Antibody side-chain swaps against a DUF86 domain-containing protein

The binder, an antibody Fv, covers a mostly helical surface of a DUF86 domain-containing protein from Euryarchaeota, where hydrophobic side chains lie among acidic ones. The interfaces here are predicted, and all changes in binding come from a computational model, not from measurement.

Target sequence: MIHTHPIRSEKIRFLLSEIDLSLSIIQDNLPVTDDYDEFINLGLLKDGLYKRLEYILQSIFDICAILNRDLKLGVPMNDDDIIGNLVKSGYLDPEMGELLKDMKGLRNILVHQYGKINDVLVFDVLKTQLNDISAISEHLNRIISTNHS

Starting design: VH: EVQLVESGGALVQPGRSLRLSCAASGFTFSSFWMHWVRQAPGKGLEWVSGIHRSAGLTGYADSVKGRFTISRDNAKNSLYLQVNSLRAEDTALYYCVKRLLLILLSSRKSKEFAYWGQGTLVTVSS VL: DIVMTQFPLSLPVTPGEPASISCRSSQSLDEDDALIFFDWYLQKPGQSPQLLIYLVYRRASGVPDRFSGSGSGTDFTLKISRVEAEDVGVYYCMQFNEDLTFGQGTRLEIK

Structure prediction before any mutation:
Amino acid sequence: MIHTHPIRSEKIRFLLSEIDLSLSIIQDNLPVTDDYDEFINLGLLKDGLYKRLEYILQSIFDICAILNRDLKLGVPMNDDDIIGNLVKSGYLDPEMGELLKDMKGLRNILVHQYGKINDVLVFDVLKTQLNDISAISEHLNRIISTNHS
Amino acid sequence: EVQLVESGGALVQPGRSLRLSCAASGFTFSSFWMHWVRQAPGKGLEWVSGIHRSAGLTGYADSVKGRFTISRDNAKNSLYLQVNSLRAEDTALYYCVKRLLLILLSSRKSKEFAYWGQGTLVTVSS
Amino acid sequence: DIVMTQFPLSLPVTPGEPASISCRSSQSLDEDDALIFFDWYLQKPGQSPQLLIYLVYRRASGVPDRFSGSGSGTDFTLKISRVEAEDVGVYYCMQFNEDLTFGQGTRLEIK
Repeated sequence: MIHTHPIRSEKIRFLLSEIDLSLSIIQDNLPVTDDYDEFINLGLLKDGLYKRLEYILQSIFDICAILNRDLKLGVPMNDDDIIGNLVKSGYLDPEMGELLKDMKGLRNILVHQYGKINDVLVFDVLKTQLNDISAISEHLNRIISTNHS
Repeated sequence: EVQLVESGGALVQPGRSLRLSCAASGFTFSSFWMHWVRQAPGKGLEWVSGIHRSAGLTGYADSVKGRFTISRDNAKNSLYLQVNSLRAEDTALYYCVKRLLLILLSSRKSKEFAYWGQGTLVTVSS
Repeated sequence: DIVMTQFPLSLPVTPGEPASISCRSSQSLDEDDALIFFDWYLQKPGQSPQLLIYLVYRRASGVPDRFSGSGSGTDFTLKISRVEAEDVGVYYCMQFNEDLTFGQGTRLEIK
């Protein structure tokens, strides 16, 4: 592949490091037990866990947006276009693309609907889905490494 | 291969109790919400109850609250429904159902995010 | 409880023709462009229900691409671009945002 050397790799690496830090903060502060009642009664800590998850998800989409622009994949109209362009171009496989669309839906839930029926969903994401987020982060890092010397 | 095998359905008189069981295999049972859904003869589907993977969070349809109790034993890969104070309107085929609430990368390659057993028939008749 | 209302309840179709099934929820299922916990199931004669479309528009593994789902808010649609004989059965919509509720079912039959 021809190197598209105008990738803003330093900005993307910064966002990747912020994702990794936020994952560590979540893991250090999430109750070890799989106890929903304990989770829902965390108070301000729960709010912090929600904000860290929201920040992780936003950072992932910011990276995807940077990649769209810097790899000249077209002008996306929305987040689905951003993901679709990366899949169409072969930078993301279709299954990763579908995972990212689901993460977009989760991010929108976190931004617009605090606390209510979403608490069970967020609890389950925090307890069981962080490896999927790490996998996305690792994949995005590989895109930079392959397309950057 | 995913398998859900229900048992415990019987012909019983109104007011009696039954315990329905569902034996699960072919997937990591402890990772899934599990549900009971029933279908009265010639009728549509009605959700009865659901239970979180950790067993601490449960839900019930209004029609069965206070009479039915869902439980699970993750070590035995088993789902249960204790059905008490049975009424004629509880007559139905009872399905054990798994539904992937969370979207896992590995699960997206599988054939099914939801799977239904064959059902166990409960008939409540005087 | 969120009530799910399907129409039509009976849908006779000539093979090869398109079909469309609507499902309406009593409350919005869409907070924005968020994840919408909404499925379509098919129960073929004599069988247990099987997943057809999950999260509004995503085809389950093995489901032909003549099936498509769409919708947001309170209004959801399942479309079959060309009905085949094996599509006969009862189609159910389901939401699972807090508890689960099903629509009444749409019986699709060949004329």

Numbering runs sequentially along each chain rather than by an antibody scheme. Binder residues are labelled heavy-chain or light-chain, and three-letter names without a chain label belong to the target. At the start, the third heavy-chain loop lies against Leu99, Asp102, Asp124, Gln129 and Asp132, the second reaches Asp34, Phe123 and Asp124, and the light chain meets Asp102, Ile109 and Leu121. Each candidate is compared with the working design, the best so far.

The first candidate swaps heavy-chain leucine 105 to threonine and light-chain phenylalanine 37 to valine. The leucine packs on Leu99 and makes a backbone hydrogen bond to Asp132; the phenylalanine rests on Leu121. According to the structural model, the pair increases binding, and it becomes the working design. The threonine hydrogen-bonds to Asp102 through both backbone and side chain, while the valine has no steady contact. Heavy-chain Ile103 gains Leu106 and Ile109, and heavy-chain Leu104 gains Ile133, suggesting a better-seated loop, though neither swap can be credited alone.

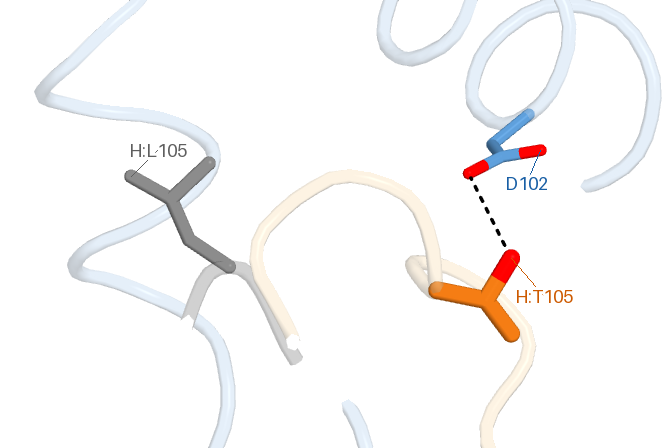
Heavy-chain leucine 105 to threonine beside Asp102, with the old binder overlaid on the new pose, the old side chain gray, the new one orange and target residues blue. Throughout, dashed lines are the polar contacts of just the one model drawn; the description keeps to bonds found in a majority of the models.

Next come heavy-chain arginine 108 to leucine and light-chain arginine 58 to asparagine. The former arginine only grazes Thr128 and Gln129; the latter forms salt bridges with Glu98 and Asp102. These swaps probably impair binding, as modelled, and are dropped. The leucine brushes Gln129 and the asparagine brushes Glu98. Losing charge pairing on this acidic patch is a plausible cause.

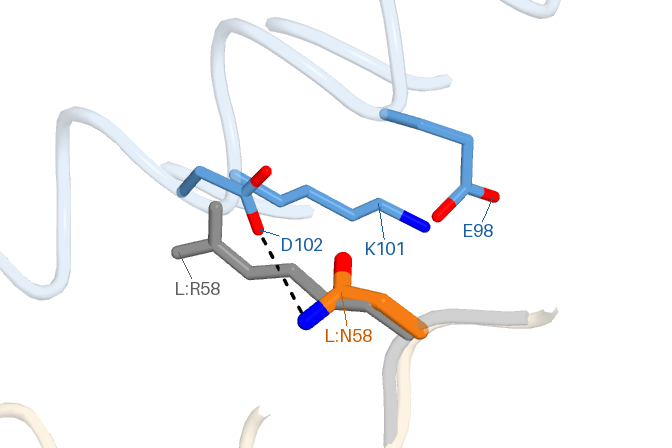
Light-chain arginine 58 to asparagine near Glu98, Lys101 and Asp102, with the old binder overlaid.

Heavy-chain threonine 105 to methionine replaces a residue bonded to Asp102 by both backbone and hydroxyl. The variant is predicted to associate about as readily as the working design, so threonine stays. Methionine keeps only the backbone bond, which suggests the hydroxyl is dispensable.

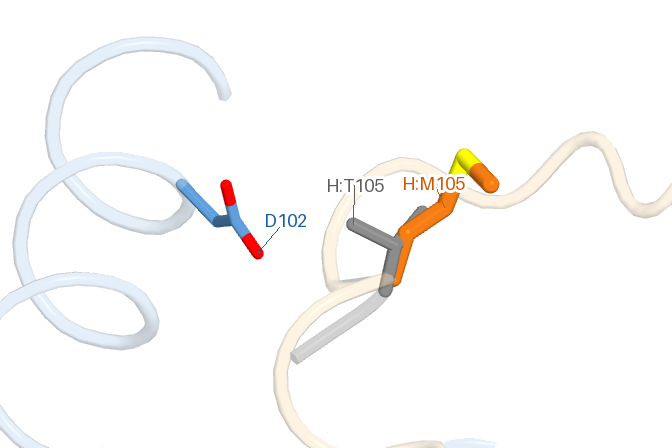
Heavy-chain threonine 105 to methionine beside Asp102.

Another candidate combines heavy-chain leucine 104 to phenylalanine with light-chain leucine 35 to isoleucine. The heavy-chain leucine sits among Asp102, Met103, Val125, Gln129, Asp132 and Ile133, with a backbone bond to Gln129; the light-chain one skims Ile109 and Leu121. According to the structural model, binding increases, and both swaps are kept. The ring retains the old contacts and adds Leu99 and Leu106, while the isoleucine packs on Ile109. Fuller filling of a largely hydrophobic pocket may explain the gain, although either swap could contribute.

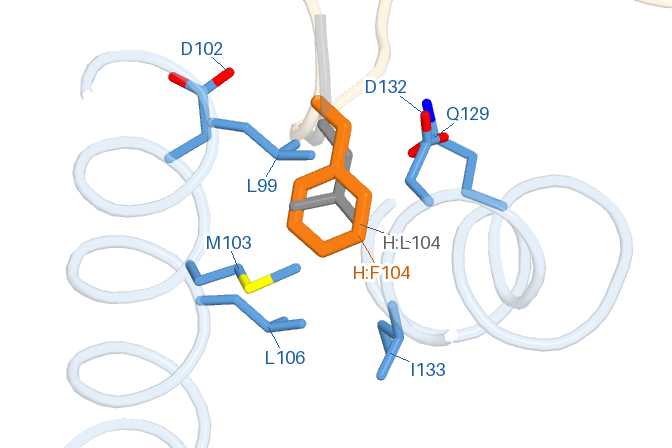
Heavy-chain leucine 104 to phenylalanine among Leu99, Met103, Leu106, Gln129 and Ile133.

Heavy-chain arginine 99 to tyrosine comes with heavy-chain leucine 102 to valine. The arginine has no steady contact, and the leucine lies on Asp124 and Gln129. The pair probably makes little difference to predicted binding and is not adopted. Tyrosine also stays clear of the target, and valine keeps Gln129 but loses Asp124. A smaller nonpolar side chain seems tolerable there, at least in this pairing.

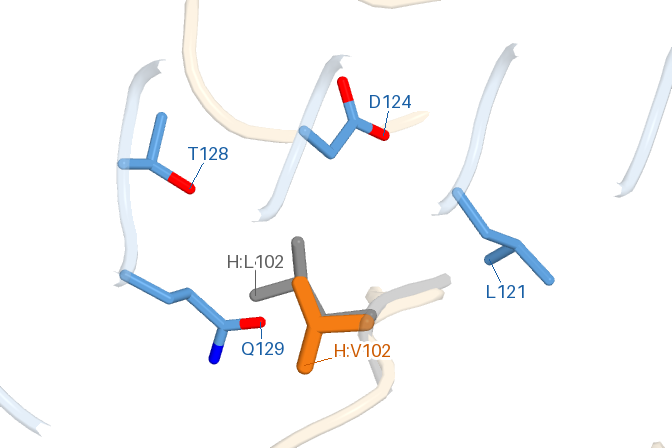
Heavy-chain leucine 102 to valine near Leu121, Asp124, Thr128 and Gln129.

The following swaps are heavy-chain histidine 52 to methionine and heavy-chain isoleucine 103 to asparagine. The histidine packs on Phe123 and hydrogen-bonds to Asp124; the isoleucine nestles against Leu106, Leu121 and Val125. This variant is predicted to associate far less readily and is set aside. The binder shifts, methionine keeps Phe123 without the hydrogen bond, and asparagine loses the hydrophobic contacts. Heavy-chain Arg53 also loses its salt bridge to Asp34. A polar amide likely suits that greasy patch poorly, but the missing bonds may matter too.

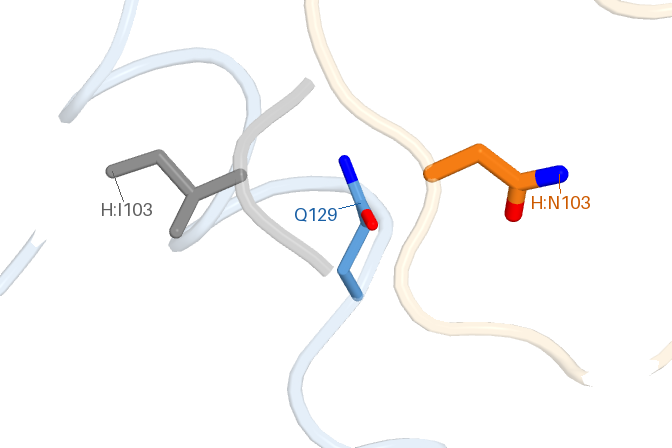
Heavy-chain isoleucine 103 to asparagine near Gln129, with the old binder overlaid.

Heavy-chain serine 106 to arginine alters a residue that touches Glu98 and hydrogen-bonds to its backbone and to Asp102. According to the structural model, this swap increases binding, and it joins the working design. Arginine keeps the backbone bond to Asp102, adds a salt bridge to it, and lies along Glu98 and Lys101. A long, positive side chain appears to complement this acidic stretch better than a short hydroxyl.

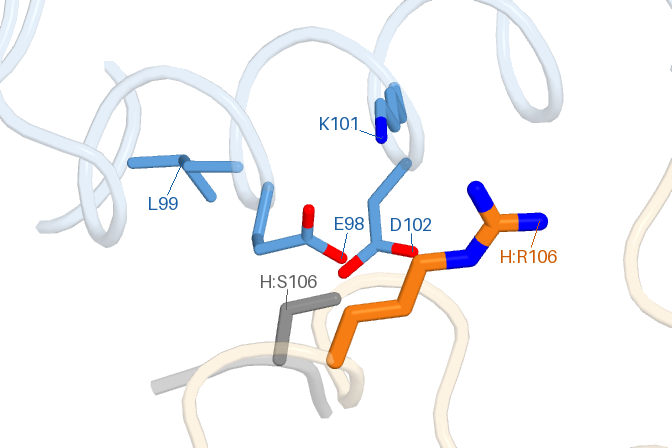
Heavy-chain serine 106 to arginine beside Glu98, Leu99, Lys101 and Asp102.

In the second heavy-chain loop, serine 54 to threonine is paired with leucine 57 to valine. The serine lightly touches Asp34 and Tyr36, and the leucine packs on Val120. The swaps probably improve binding, as modelled, and both are carried forward. Threonine now rests on Asp34, and valine on Tyr36 as well as Val120. Heavy-chain Trp33 gains Ile117 and heavy-chain His52 packs on Asp124, so the compact, branched pair may let this edge fit more snugly.

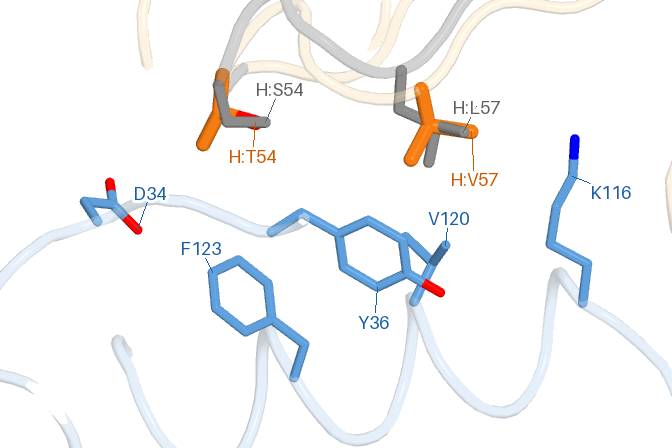
Heavy-chain serine 54 to threonine and leucine 57 to valine near Asp34, Tyr36, Val120 and Phe123.

Heavy-chain leucine 102 to arginine changes the residue lying on Asp124 and Gln129. The variant is predicted to associate less readily, so leucine remains. Arginine keeps Gln129 and forms a salt bridge with Asp132, but no longer packs on Asp124. The new charge pair may not repay the cost of taking a charged group out of water.

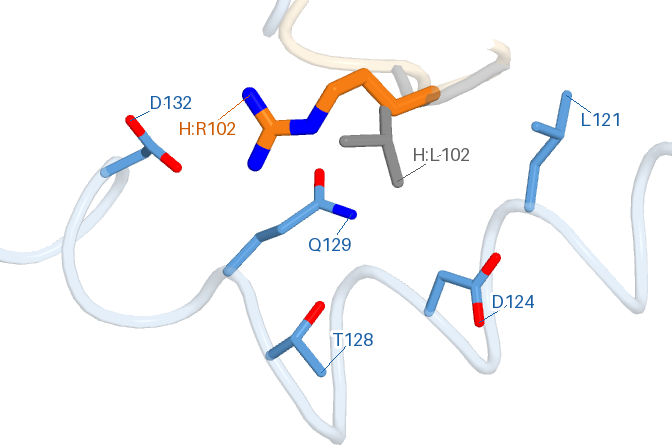
Heavy-chain leucine 102 to arginine near Asp124, Gln129 and Asp132.

Heavy-chain leucine 102 to threonine revisits the same contacts with Asp124 and Gln129. According to the structural model, it decreases binding sharply, and it is discarded. Threonine hydrogen-bonds to Gln129, while heavy-chain Phe104 loses its own backbone bond there and its packing on Leu106 and Ile133. Since similarly sized valine seems tolerated, the likely trouble is the hydroxyl unsettling the neighbouring ring.

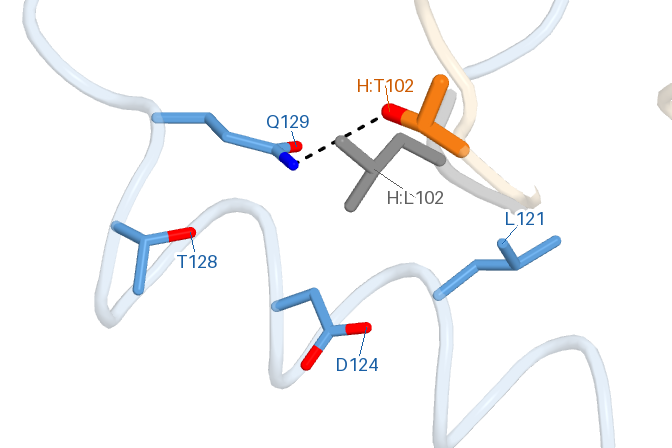
Heavy-chain leucine 102 to threonine near Leu121, Asp124, Thr128 and Gln129.

Heavy-chain leucine 102 to threonine is then combined with light-chain valine 37 to phenylalanine. The leucine packs on Asp124 and Gln129; the valine has no steady contact. Together they probably impair predicted binding severely, and neither is kept. The restored ring meets Leu121, but threonine only skims Leu121 and Gln129. Heavy-chain Phe104 again loses Leu106 and its bond to Gln129, a disturbance the light-chain contact apparently cannot offset.

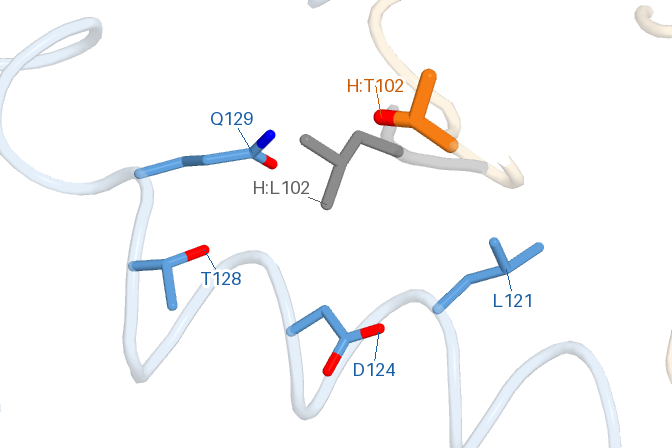
Heavy-chain leucine 102 to threonine in the paired variant, near Leu121, Asp124 and Gln129.

Heavy-chain phenylalanine 104 to tryptophan accompanies light-chain arginine 58 to tyrosine. The phenylalanine fills the pocket running from Leu99 to Ile133, and the arginine pairs with Glu98. The variant is predicted to associate much less readily and is left behind. Tryptophan adds a hydrogen bond to Asp132 but loses Ile133, and tyrosine merely grazes Glu98. Heavy-chain Thr105 and Arg106 both lose their backbone bonds to Asp102. The larger ring may displace the loop, though its effect cannot be separated from the lost salt bridge.

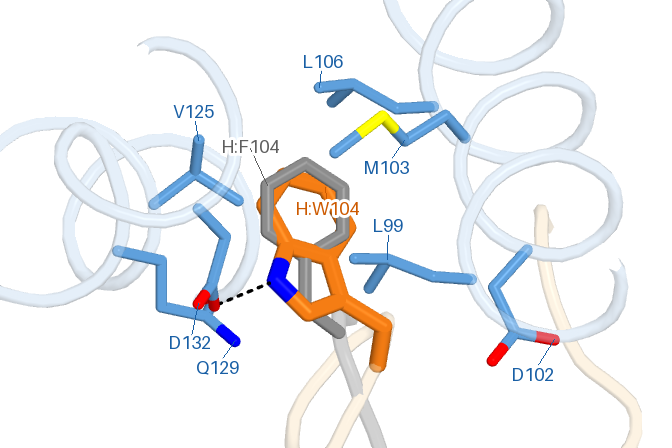
Heavy-chain phenylalanine 104 to tryptophan among Leu99, Met103, Leu106, Gln129 and Asp132.

Heavy-chain leucine 101 to valine and light-chain arginine 58 to serine replace residues that contact Leu121 and Glu98, respectively. According to the structural model, the pair decreases binding, so the working design stands. Valine scarcely reaches Leu121, and serine makes no steady contact. Both side chains may simply be too short, and serine also lacks the charge that pairs with Glu98.

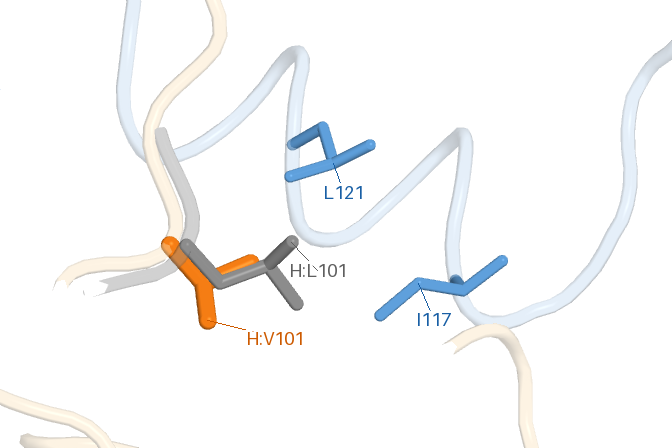
Heavy-chain leucine 101 to valine near Ile117 and Leu121.

Heavy-chain phenylalanine 104 to isoleucine changes only the pocket residue, whose contacts include Leu99, Met103, Leu106, Val125 and Ile133. This probably impairs binding greatly, as modelled, and phenylalanine is retained. Isoleucine keeps Met103 and the backbone bond to Gln129 but loses the other hydrophobic partners. Being nonpolar seems insufficient without the shape and reach to fill the pocket.

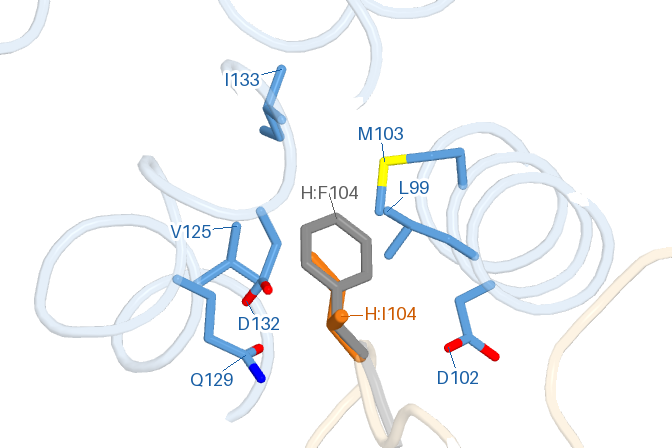
Heavy-chain phenylalanine 104 to isoleucine among Leu99, Met103, Val125, Gln129 and Ile133.

Heavy-chain phenylalanine 32 to tyrosine is tried with heavy-chain isoleucine 103 to valine. The phenylalanine has no steady contact; the isoleucine packs on Leu106, Ile109, Leu121 and Val125. The variant is predicted to associate about as readily, and the working design is unchanged. Tyrosine makes no lasting contact either. Valine gives up Ile109 but holds the rest and adds a backbone bond to Gln129, suggesting that this patch accepts a slightly smaller hydrophobic residue.

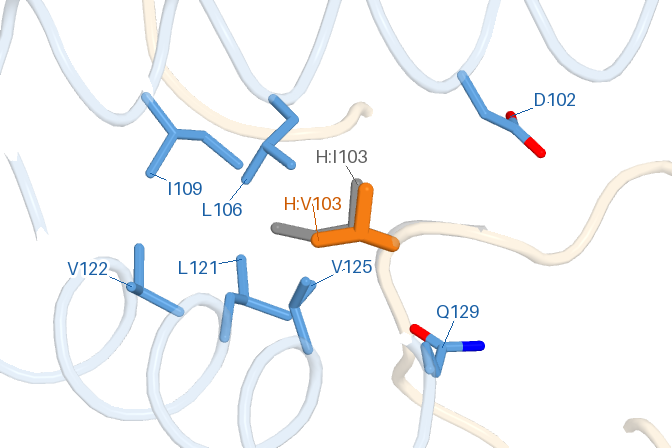
Heavy-chain isoleucine 103 to valine near Leu106, Ile109, Leu121, Val125 and Gln129.

Heavy-chain glycine 56 to lysine adds a side chain where the binder just brushes Tyr36 and Asp37. According to the structural model, binding is essentially unaffected, so glycine stays. Lysine forms salt bridges with Asp35 and Asp37. The contacts do not explain the lack of gain, though charge pairs exposed to water often contribute little.

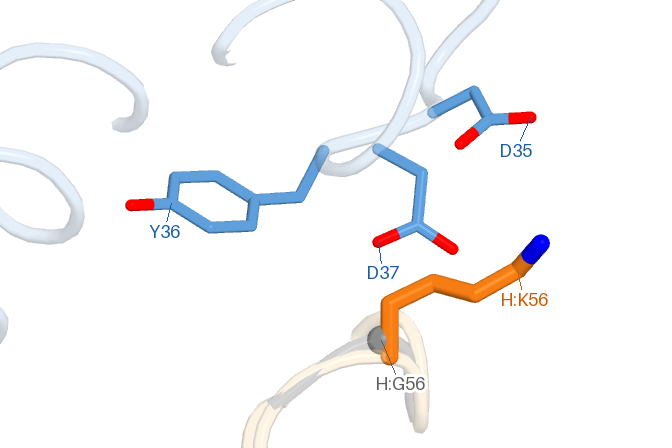
Heavy-chain glycine 56 to lysine beside Asp35, Tyr36 and Asp37.

Heavy-chain threonine 105 to glycine strips the side chain from a residue whose backbone bonds to Asp102. The swap probably impairs predicted binding severely and is not kept. The bond disappears, glycine only grazes Leu99 and Asp102, and heavy-chain Ile103 loses Ile109. Because methionine is tolerated here, the likely problem is glycine's flexibility loosening the loop rather than the missing hydroxyl.

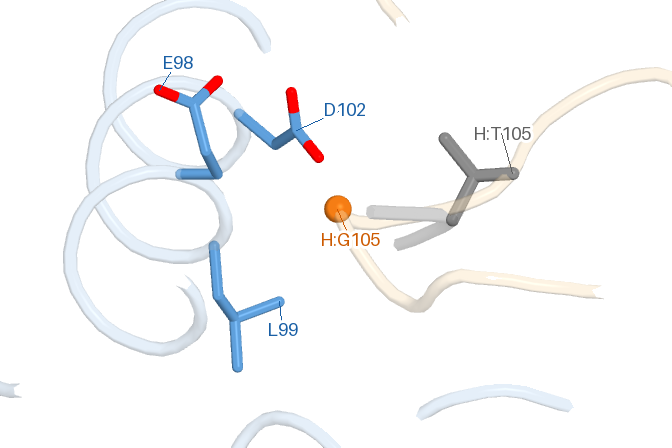
Heavy-chain threonine 105 to glycine near Glu98, Leu99 and Asp102, with the old binder overlaid.

The best design overall carries heavy-chain Thr54, Val57, Phe104, Thr105 and Arg106, with light-chain Ile35 and Val37. It is predicted to bind far better than the starting design, and its interface is modelled with confidence.

Final design: VH: EVQLVESGGALVQPGRSLRLSCAASGFTFSSFWMHWVRQAPGKGLEWVSGIHRTAGVTGYADSVKGRFTISRDNAKNSLYLQVNSLRAEDTALYYCVKRLLLIFTRSRKSKEFAYWGQGTLVTVSS VL: DIVMTQFPLSLPVTPGEPASISCRSSQSLDEDDAIIVFDWYLQKPGQSPQLLIYLVYRRASGVPDRFSGSGSGTDFTLKISRVEAEDVGVYYCMQFNEDLTFGQGTRLEIK

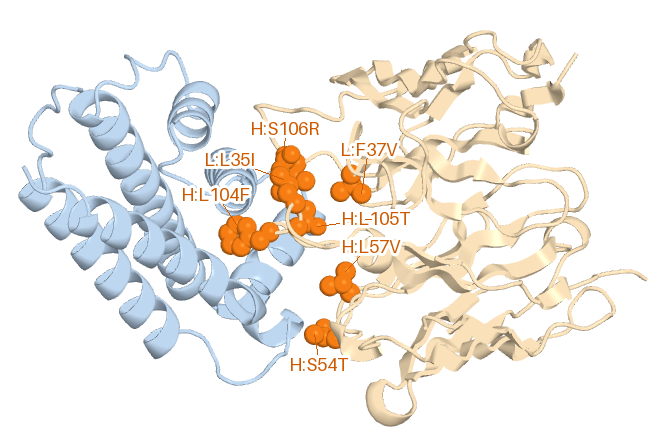
The whole final complex, with the target pale blue, the binder pale orange and side chains that differ from the start shown as orange spheres.

The predictions favor an interface centred on the third heavy-chain loop. They prefer phenylalanine at heavy-chain 104, in the pocket lined by Leu99, Met103, Leu106, Val125 and Ile133, and isoleucine or valine at heavy-chain 103 against Leu106, Leu121 and Val125. Heavy-chain 102 is best kept nonpolar, and heavy-chain 105 can be threonine or methionine, both of which preserve the backbone bond to Asp102. The acidic Glu98 and Asp102 patch suits arginine at heavy-chain 106 and probably at light-chain 58, although the latter is only ever replaced alongside another swap. Paired swaps also support keeping heavy-chain His52 and Leu101, and using heavy-chain Thr54 and Val57 at the edge near Asp34 and Tyr36.

The predictions disfavor threonine or arginine at heavy-chain 102, isoleucine at heavy-chain 104 and glycine at heavy-chain 105, and less certainly asparagine at heavy-chain 103 and tryptophan at heavy-chain 104. An added salt bridge or hydrogen bond does not by itself promise better predicted binding, especially when it costs the loop its hydrophobic packing or backbone bonds.